Designing a Minibinder for an Aeromonas Acetyltransferase

The target is a GNAT family N-acetyltransferase from Aeromonas, or possibly one domain of it. The binding site is an alanine-rich helical face with neighboring strands and loops.

Target sequence: MKMERGAWQIRPAGQADADAMAQLFGQLGYPASPAEVGERWGRQDPASEVLLACDGDEVAGVLVWHRLRPLHVAPDWGLISALVVDEGARGAGVGAALLAAAEASALAQGCSQLELSSSLKREGAHRFYLAQGYLERPKRFVKSF

Starting binder, 86 residues: SREGLSPEEKKALKALRRQVMAFLNNAKVYIQAIKKEKDPEKRQRIIEAVQYLRKLILKLVKDHKEDFEKELKEFEKEFKEALASN

Structure prediction before any mutation:
Amino acid sequence: MKMERGAWQIRPAGQADADAMAQLFGQLGYPASPAEVGERWGRQDPASEVLLACDGDEVAGVLVWHRLRPLHVAPDWGLISALVVDEGARGAGVGAALLAAAEASALAQGCSQLELSSSLKREGAHRFYLAQGYLERPKRFVKSF
Amino acid sequence: SREGLSPEEKKALKALRRQVMAFLNNAKVYIQAIKKEKDPEKRQRIIEAVQYLRKLILKLVKDHKEDFEKELKEFEKEFKEALASN
Repeated sequence: MKMERGAWQIRPAGQADADAMAQLFGQLGYPASPAEVGERWGRQDPASEVLLACDGDEVAGVLVWHRLRPLHVAPDWGLISALVVDEGARGAGVGAALLAAAEASALAQGCSQLELSSSLKREGAHRFYLAQGYLERPKRFVKSF
Repeated sequence: SREGLSPEEKKALKALRRQVMAFLNNAKVYIQAIKKEKDPEKRQRIIEAVQYLRKLILKLVKDHKEDFEKELKEFEKEFKEALASN
């Protein structure tokens, strides 16, 4: 049974959140065990930040972003690698709250922009980011090894 | 919540309140950080983060400012006090 009360609290992830993060990443299409996620979290780059949206013990969403330091311009950039809202918590503004928190954190850390790669498989993601003031950019190129 | 609202309106206001409060709670973290930060450049960036969140909050409440009047007044008071603390 879900109890949805009060405001979502946005906080940094800790080691104890590995189970919840694994479940959310699975919903994004990237299944991994809690042990695998916990190991990756423990080896996380200090320039990365993992934010959770919580209501008490319930974790309703996760956002992972990374601070990049390009050599050719002075300001840093931010890159979001994952944003997942639990299916049961959708429509409650969790994604917007997580995104705003990452934007505020990026500003506080001296970033001039925050960018992301959006999966074409995710319905509504395009409209969501446009509504949050993001600009669509041309195609990206990917090569697997 | 307001009296006399339809069930649909009550549900929408509750969802909006959860979202607005999440933004406000996030902003409070940075407001407290302003009070503690000694490096002027870092402090200024934190101030900018609060200003950004304030902009988003005002856009989010939009036509519902009365429903959040107390929360918005407290936010502005806390922000003003933090700015004056250094």

The target's helical face runs from A96 to Q109, with W8, I10 and D55 nearby, and the binder meets the site with its first two helices. Every structure and outcome here is a computed prediction, and none comes from an assay. Each round applies swaps to the parent, the best design so far.

Round 1. The binder's second helix takes two swaps: E to R at position 48, which grazes target L107, and L to F at position 53, which rests on target A100 and A104. The result is a predicted loss, and the parent stays. Both new residues keep the old partners, so the contacts offer no explanation, though a rigid ring may fit these alanines less well than leucine.

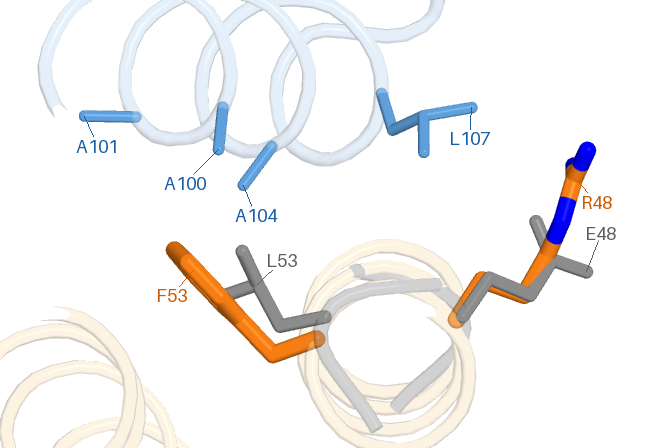
The binder's L to F at position 53 and E to R at position 48 beside target A100, A104 and L107, with old side chains gray, new ones orange and target residues blue. Only one of the repeated predictions is pictured each time, with dashes for its possible hydrogen bonds; the text goes by what most predictions agree on, which may be fewer bonds.

Round 2. L to F at position 53 returns, joined by Y to W at position 30 in the first helix. The tyrosine lies against target A104 and hydrogen-bonds to the backbone of S105. The calculation strongly disfavors the pair. W30 covers target A104, S105 and A108 without that hydrogen bond, F53 keeps leucine's partners, and binder N26 reaches target I10. Two enlarged side chains may crowd the surface around A104.

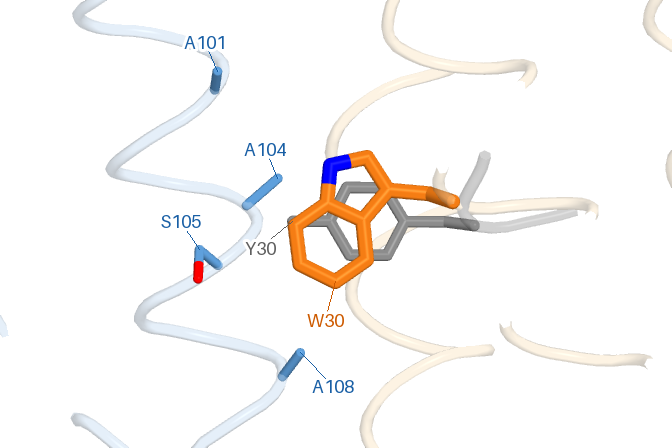
Y to W at position 30, near target A104, S105 and A108.

Round 3. R to D at position 45 changes a residue lying against target A108, and L to Q at position 53 changes the leucine over A100 and A104. The predicted effect is strongly negative. The binder cannot be placed reliably, so its new contacts are unknown. An amide facing alanine methyl groups would lack hydrogen-bond partners, although the aspartate could also be responsible.

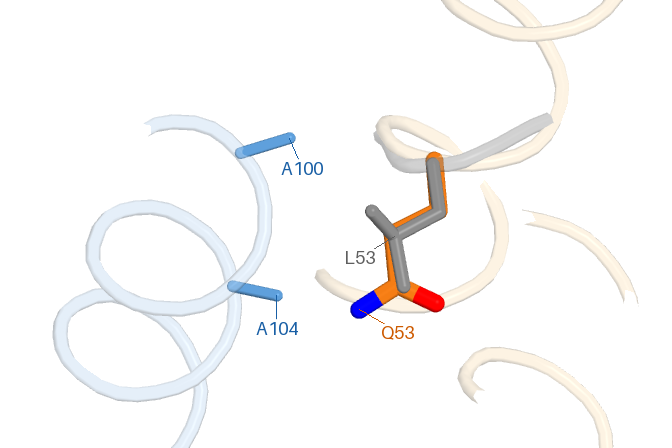
L to Q at position 53, overlaid on the parent's pose, with target A100 and A104.

Round 4. The swaps are R to M at position 18 and A to T at position 49. The arginine leans on target W8, hydrogen-bonds to the backbone of G6 and forms a salt bridge with D55, while the alanine faces target A104. A large predicted loss follows, with no dependable binding arrangement. Methionine cannot reproduce those polar bonds, and branched threonine may not fit where two alanines meet. This round cannot separate the two possibilities.

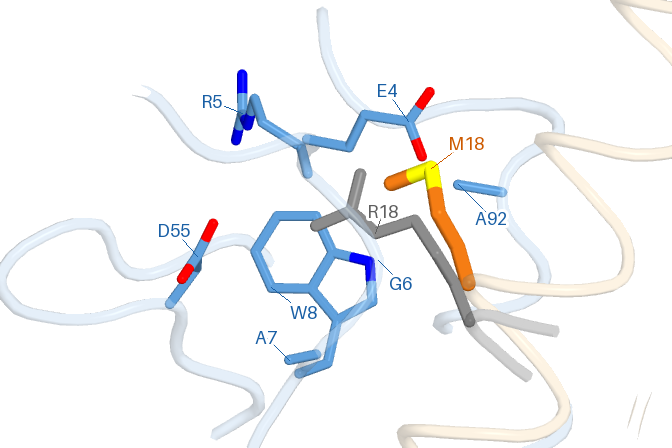
R to M at position 18, near target G6, W8 and D55.

Round 5. R to W at position 18 replaces the same arginine, and Y to H at position 30 replaces the tyrosine touching target A104 and S105. The predicted effect is about neutral, so the parent is retained. W18 still meets target W8 and H30 still meets A104, while binder A49 also reaches target A108. The polar bonds at both swapped positions vanish, suggesting they are dispensable and casting more suspicion on the threonine of round 4.

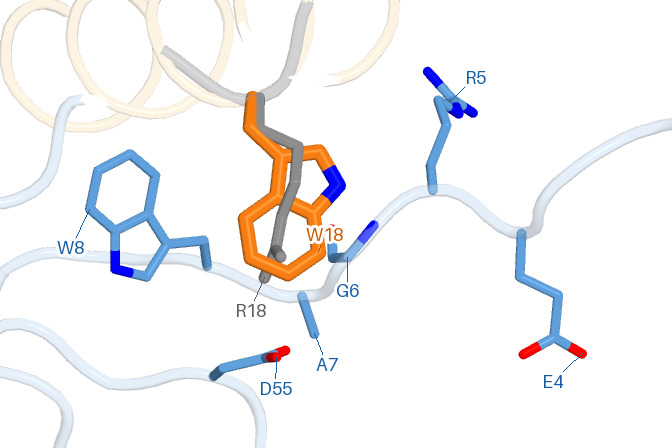
R to W at position 18, beside target G6, W8 and D55.

Round 6. Tyrosine enters twice: Q to Y at position 19, which sits against target G93, and L to Y at position 56, which sits against target A100. This variant is heavily disfavored by the calculation. Y19 extends to target A96 and Y56 stays on A100. The contacts leave the loss unexplained, but large rings may hold the helices away from so shallow a surface.

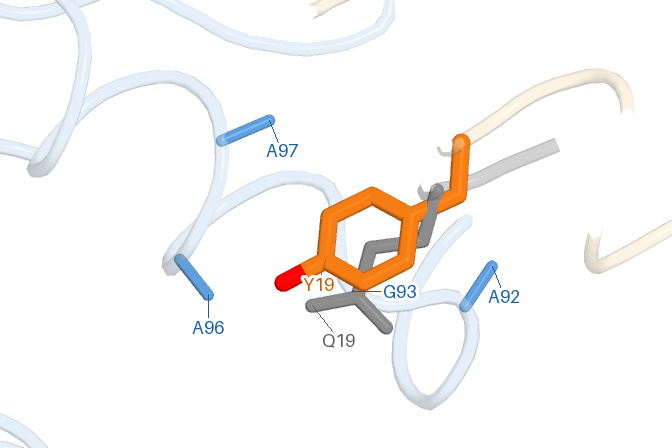
Q to Y at position 19, near target G93 and A96.

Round 7. The swaps are A to E at position 22, L to S at position 56 and K to I at position 59. The old residues respectively meet target W8, rest on A100 and brush A131. The predicted loss is large, and the binder's placement becomes uncertain. Burying a charge beside tryptophan and shortening a hydrophobic side chain are both plausible costs, but neither is isolated.

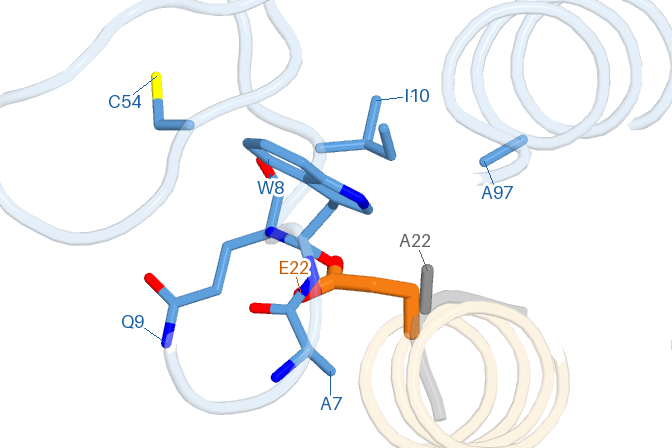
A to E at position 22, overlaid on the parent's pose, near target W8 and I10.

Round 8. R to S at position 45 and L to I at position 53 alter the residues touching target A108 and the A100–A104 patch, respectively. The predicted effect is negative. S45 still meets A108, as binder A49 now does, but I53 reaches only A104. Isoleucine branches closer to the backbone than leucine and may span this patch less well, though serine could share the blame.

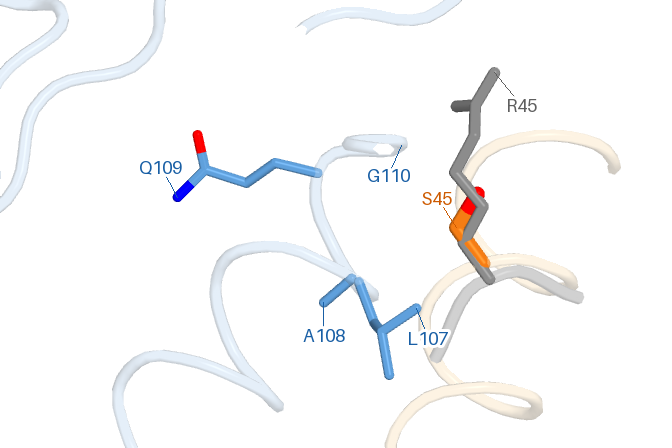
R to S at position 45, near target A108 and G110.

Round 9. A to L at position 15 and K to W at position 59 enlarge residues that only skim target A92 and A131, respectively. The calculation disfavors this variant by a wide margin. The binder shifts: L15 finds no lasting partner, W59 lands on target W8, and binder Q19 leaves target G93. Added bulk at the rim may draw the binder into a poorer arrangement.

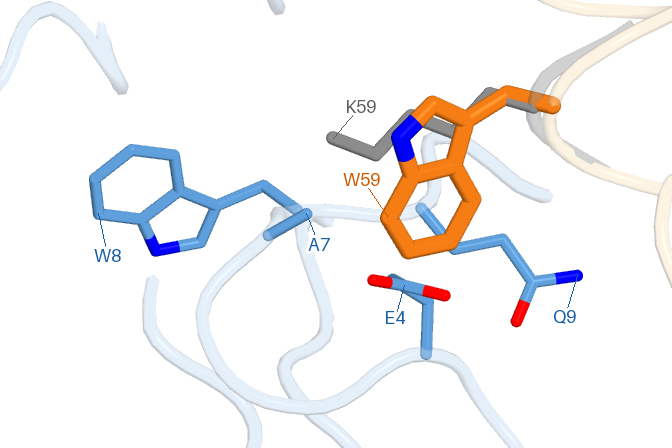
K to W at position 59, with the parent overlaid on the variant's pose, near target W8.

Round 10. E to K at position 48, at the fringe of target L107, accompanies Y to H at position 52. The tyrosine lies against target E103 and L107 and hydrogen-bonds to E103. The outcome is a predicted gain, and this variant becomes the parent. K48 and H52 preserve the old contacts, so the cause is unclear. A smaller ring may fit better, or the added positive charge may suit nearby E103, although arginine at 48 was part of a loss in round 1.

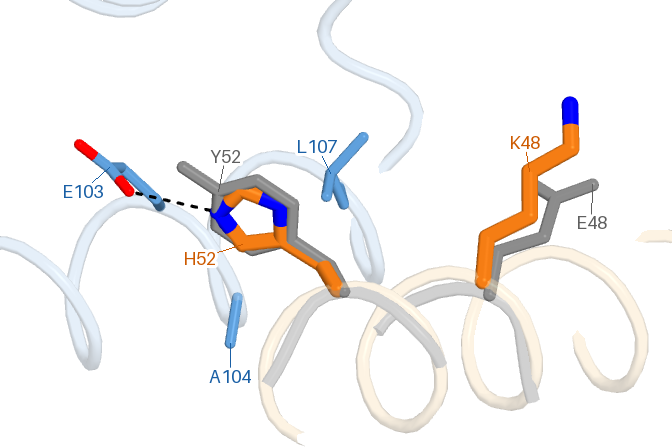
Y to H at position 52 and E to K at position 48, beside target E103 and L107.

Round 11. N to Q at position 25 changes a residue without a persistent target contact, and R to L at position 45 changes the one against target A108. The prediction is essentially unchanged, and neither swap is kept. Q25 brushes target A7, W8 and Q9, while L45 meets A108 and G110. Position 45 may need a long nonpolar stretch, which arginine also supplies, more than a charge.

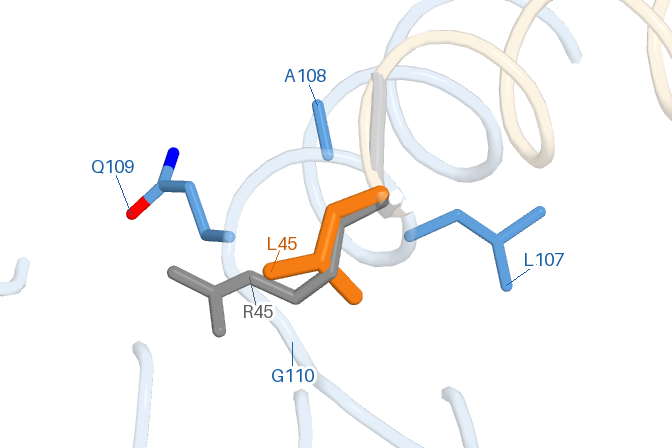
R to L at position 45, near target A108 and G110.

Round 12. The swaps are N to V at position 26, K to R at position 28 and L to A at position 60. Of the old residues, only the asparagine consistently touches the target, at A101. The calculation favors this variant, making it the new parent. V26 spans target I10 and A101, while R28 and A60 form no stable contacts. Valine matching a nonpolar patch is the likeliest reason, though the other swaps may help indirectly.

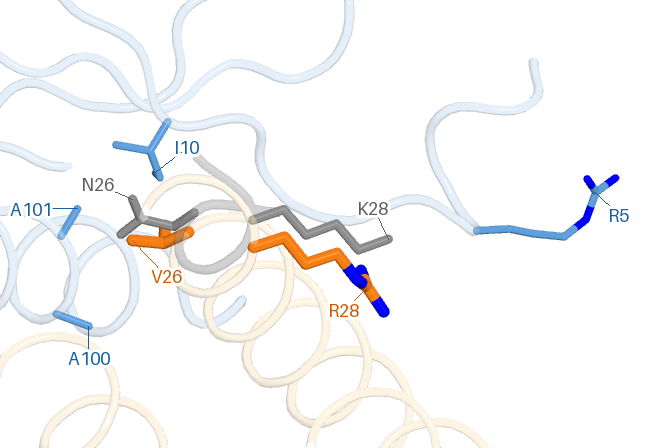
N to V at position 26 and K to R at position 28, with target I10 and A101.

Round 13. F to Q at position 23 replaces a ring covering target A96, A97 and A100, and I to F at position 46 replaces a residue just reaching target A108. The predicted effect is positive, and both swaps carry forward. Q23 retains only A100, while F46 settles against A108. Less bulk in the middle and fuller contact at the end may seat the helices better, but the credit cannot be divided.

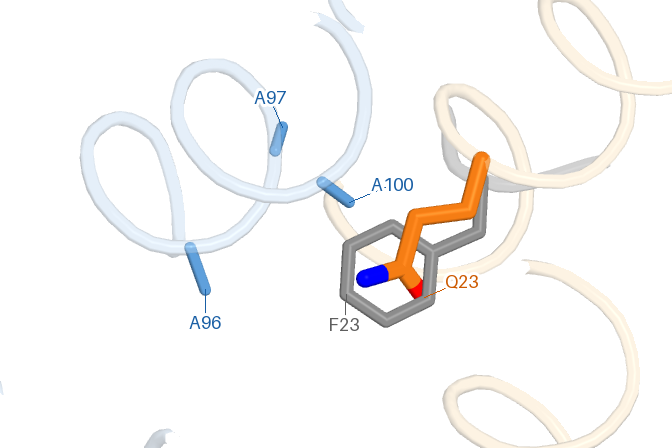
F to Q at position 23, over target A96, A97 and A100.

Round 14. R to D at position 18 reverses the charge of the residue touching target G6, W8 and D55. F to Y at position 46 adds a hydroxyl to the ring on target A108. There is no clear predicted change, and the parent stands. D18 keeps only W8, Y46 stays on A108, binder Q23 gains target A97, and binder M21 loses target A7. Again the salt bridge appears unnecessary.

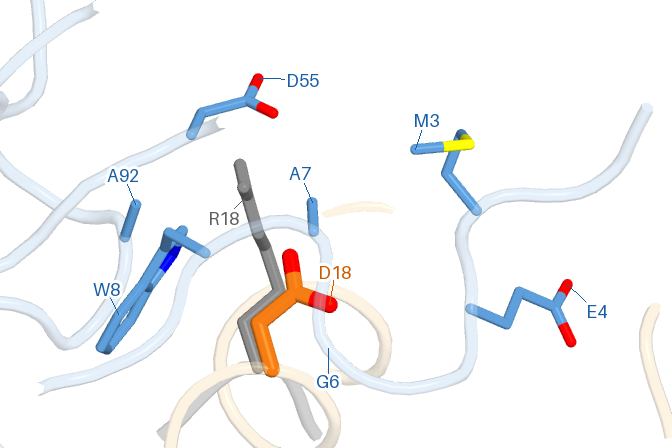
R to D at position 18, near target G6, W8 and D55.

Round 15. Q to H at position 19 changes a residue now touching target G93 and A96, and V to A at position 26 trims the one spanning I10 and A101. The pair brings a predicted loss. H19 adds target A97, and binder L24 and N25 reach target E4, with N25 hydrogen-bonding to its backbone. However, A26 loses hold of the target, plausibly leaving the patch covered by valine empty.

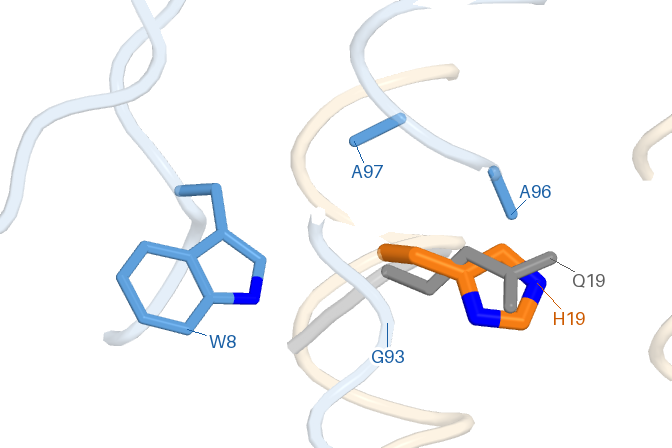
Q to H at position 19, near target G93, A96 and A97.

Round 16. A to K at position 49 changes the residue facing target A104, and E to D at position 74 changes a third-helix residue with no regular target contact. The predicted effect is sharply negative, and no trustworthy complex emerges. Lysine probably cannot fit where the helices approach so closely, consistent with the threonine result in round 4.

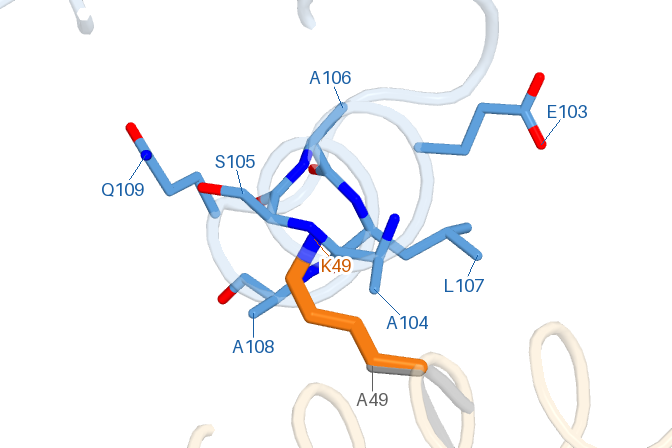
A to K at position 49, overlaid on the parent's pose, near target A104 and A108.

The best design is the parent from round 13, carrying the swaps of rounds 10, 12 and 13. Its predicted binding is far better than the starting design's, and its interface is modelled with confidence.

Final binder: SREGLSPEEKKALKALRRQVMAQLNVARVYIQAIKKEKDPEKRQRFIKAVQHLRKLILKAVKDHKEDFEKELKEFEKEFKEALASN

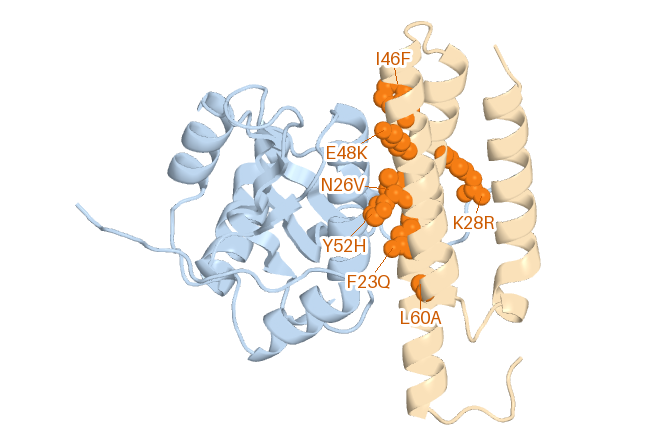
The whole final complex, with the target pale blue, the binder pale orange and side chains that differ from the start as orange spheres.

The predictions favor a close, largely nonpolar fit to this target's alanines, though every swap was tested in company and single-position preferences remain inferences. On the binder, they favor small alanines at 49 against target A104 and at 22 against W8, leucines at 53 and 56 over A100, and valine at 26 across I10 and A101. Glutamine suits 19 and 23, and an aromatic ring suits 46, beside target A108. Histidine at 52, hydrogen-bonded to target E103, is favored together with lysine at 48.

Other binder positions appear more tolerant: 18 accepts arginine, tryptophan or aspartate against target W8, 30 accepts tyrosine or histidine, and 45 accepts arginine or leucine. The predictions argue against larger or charged residues at 22 and 49, replacing the central leucines, shrinking 26, and adding bulk at 15, 19, 30 or 59. On this surface, extra contacts alone do not reliably improve predicted binding.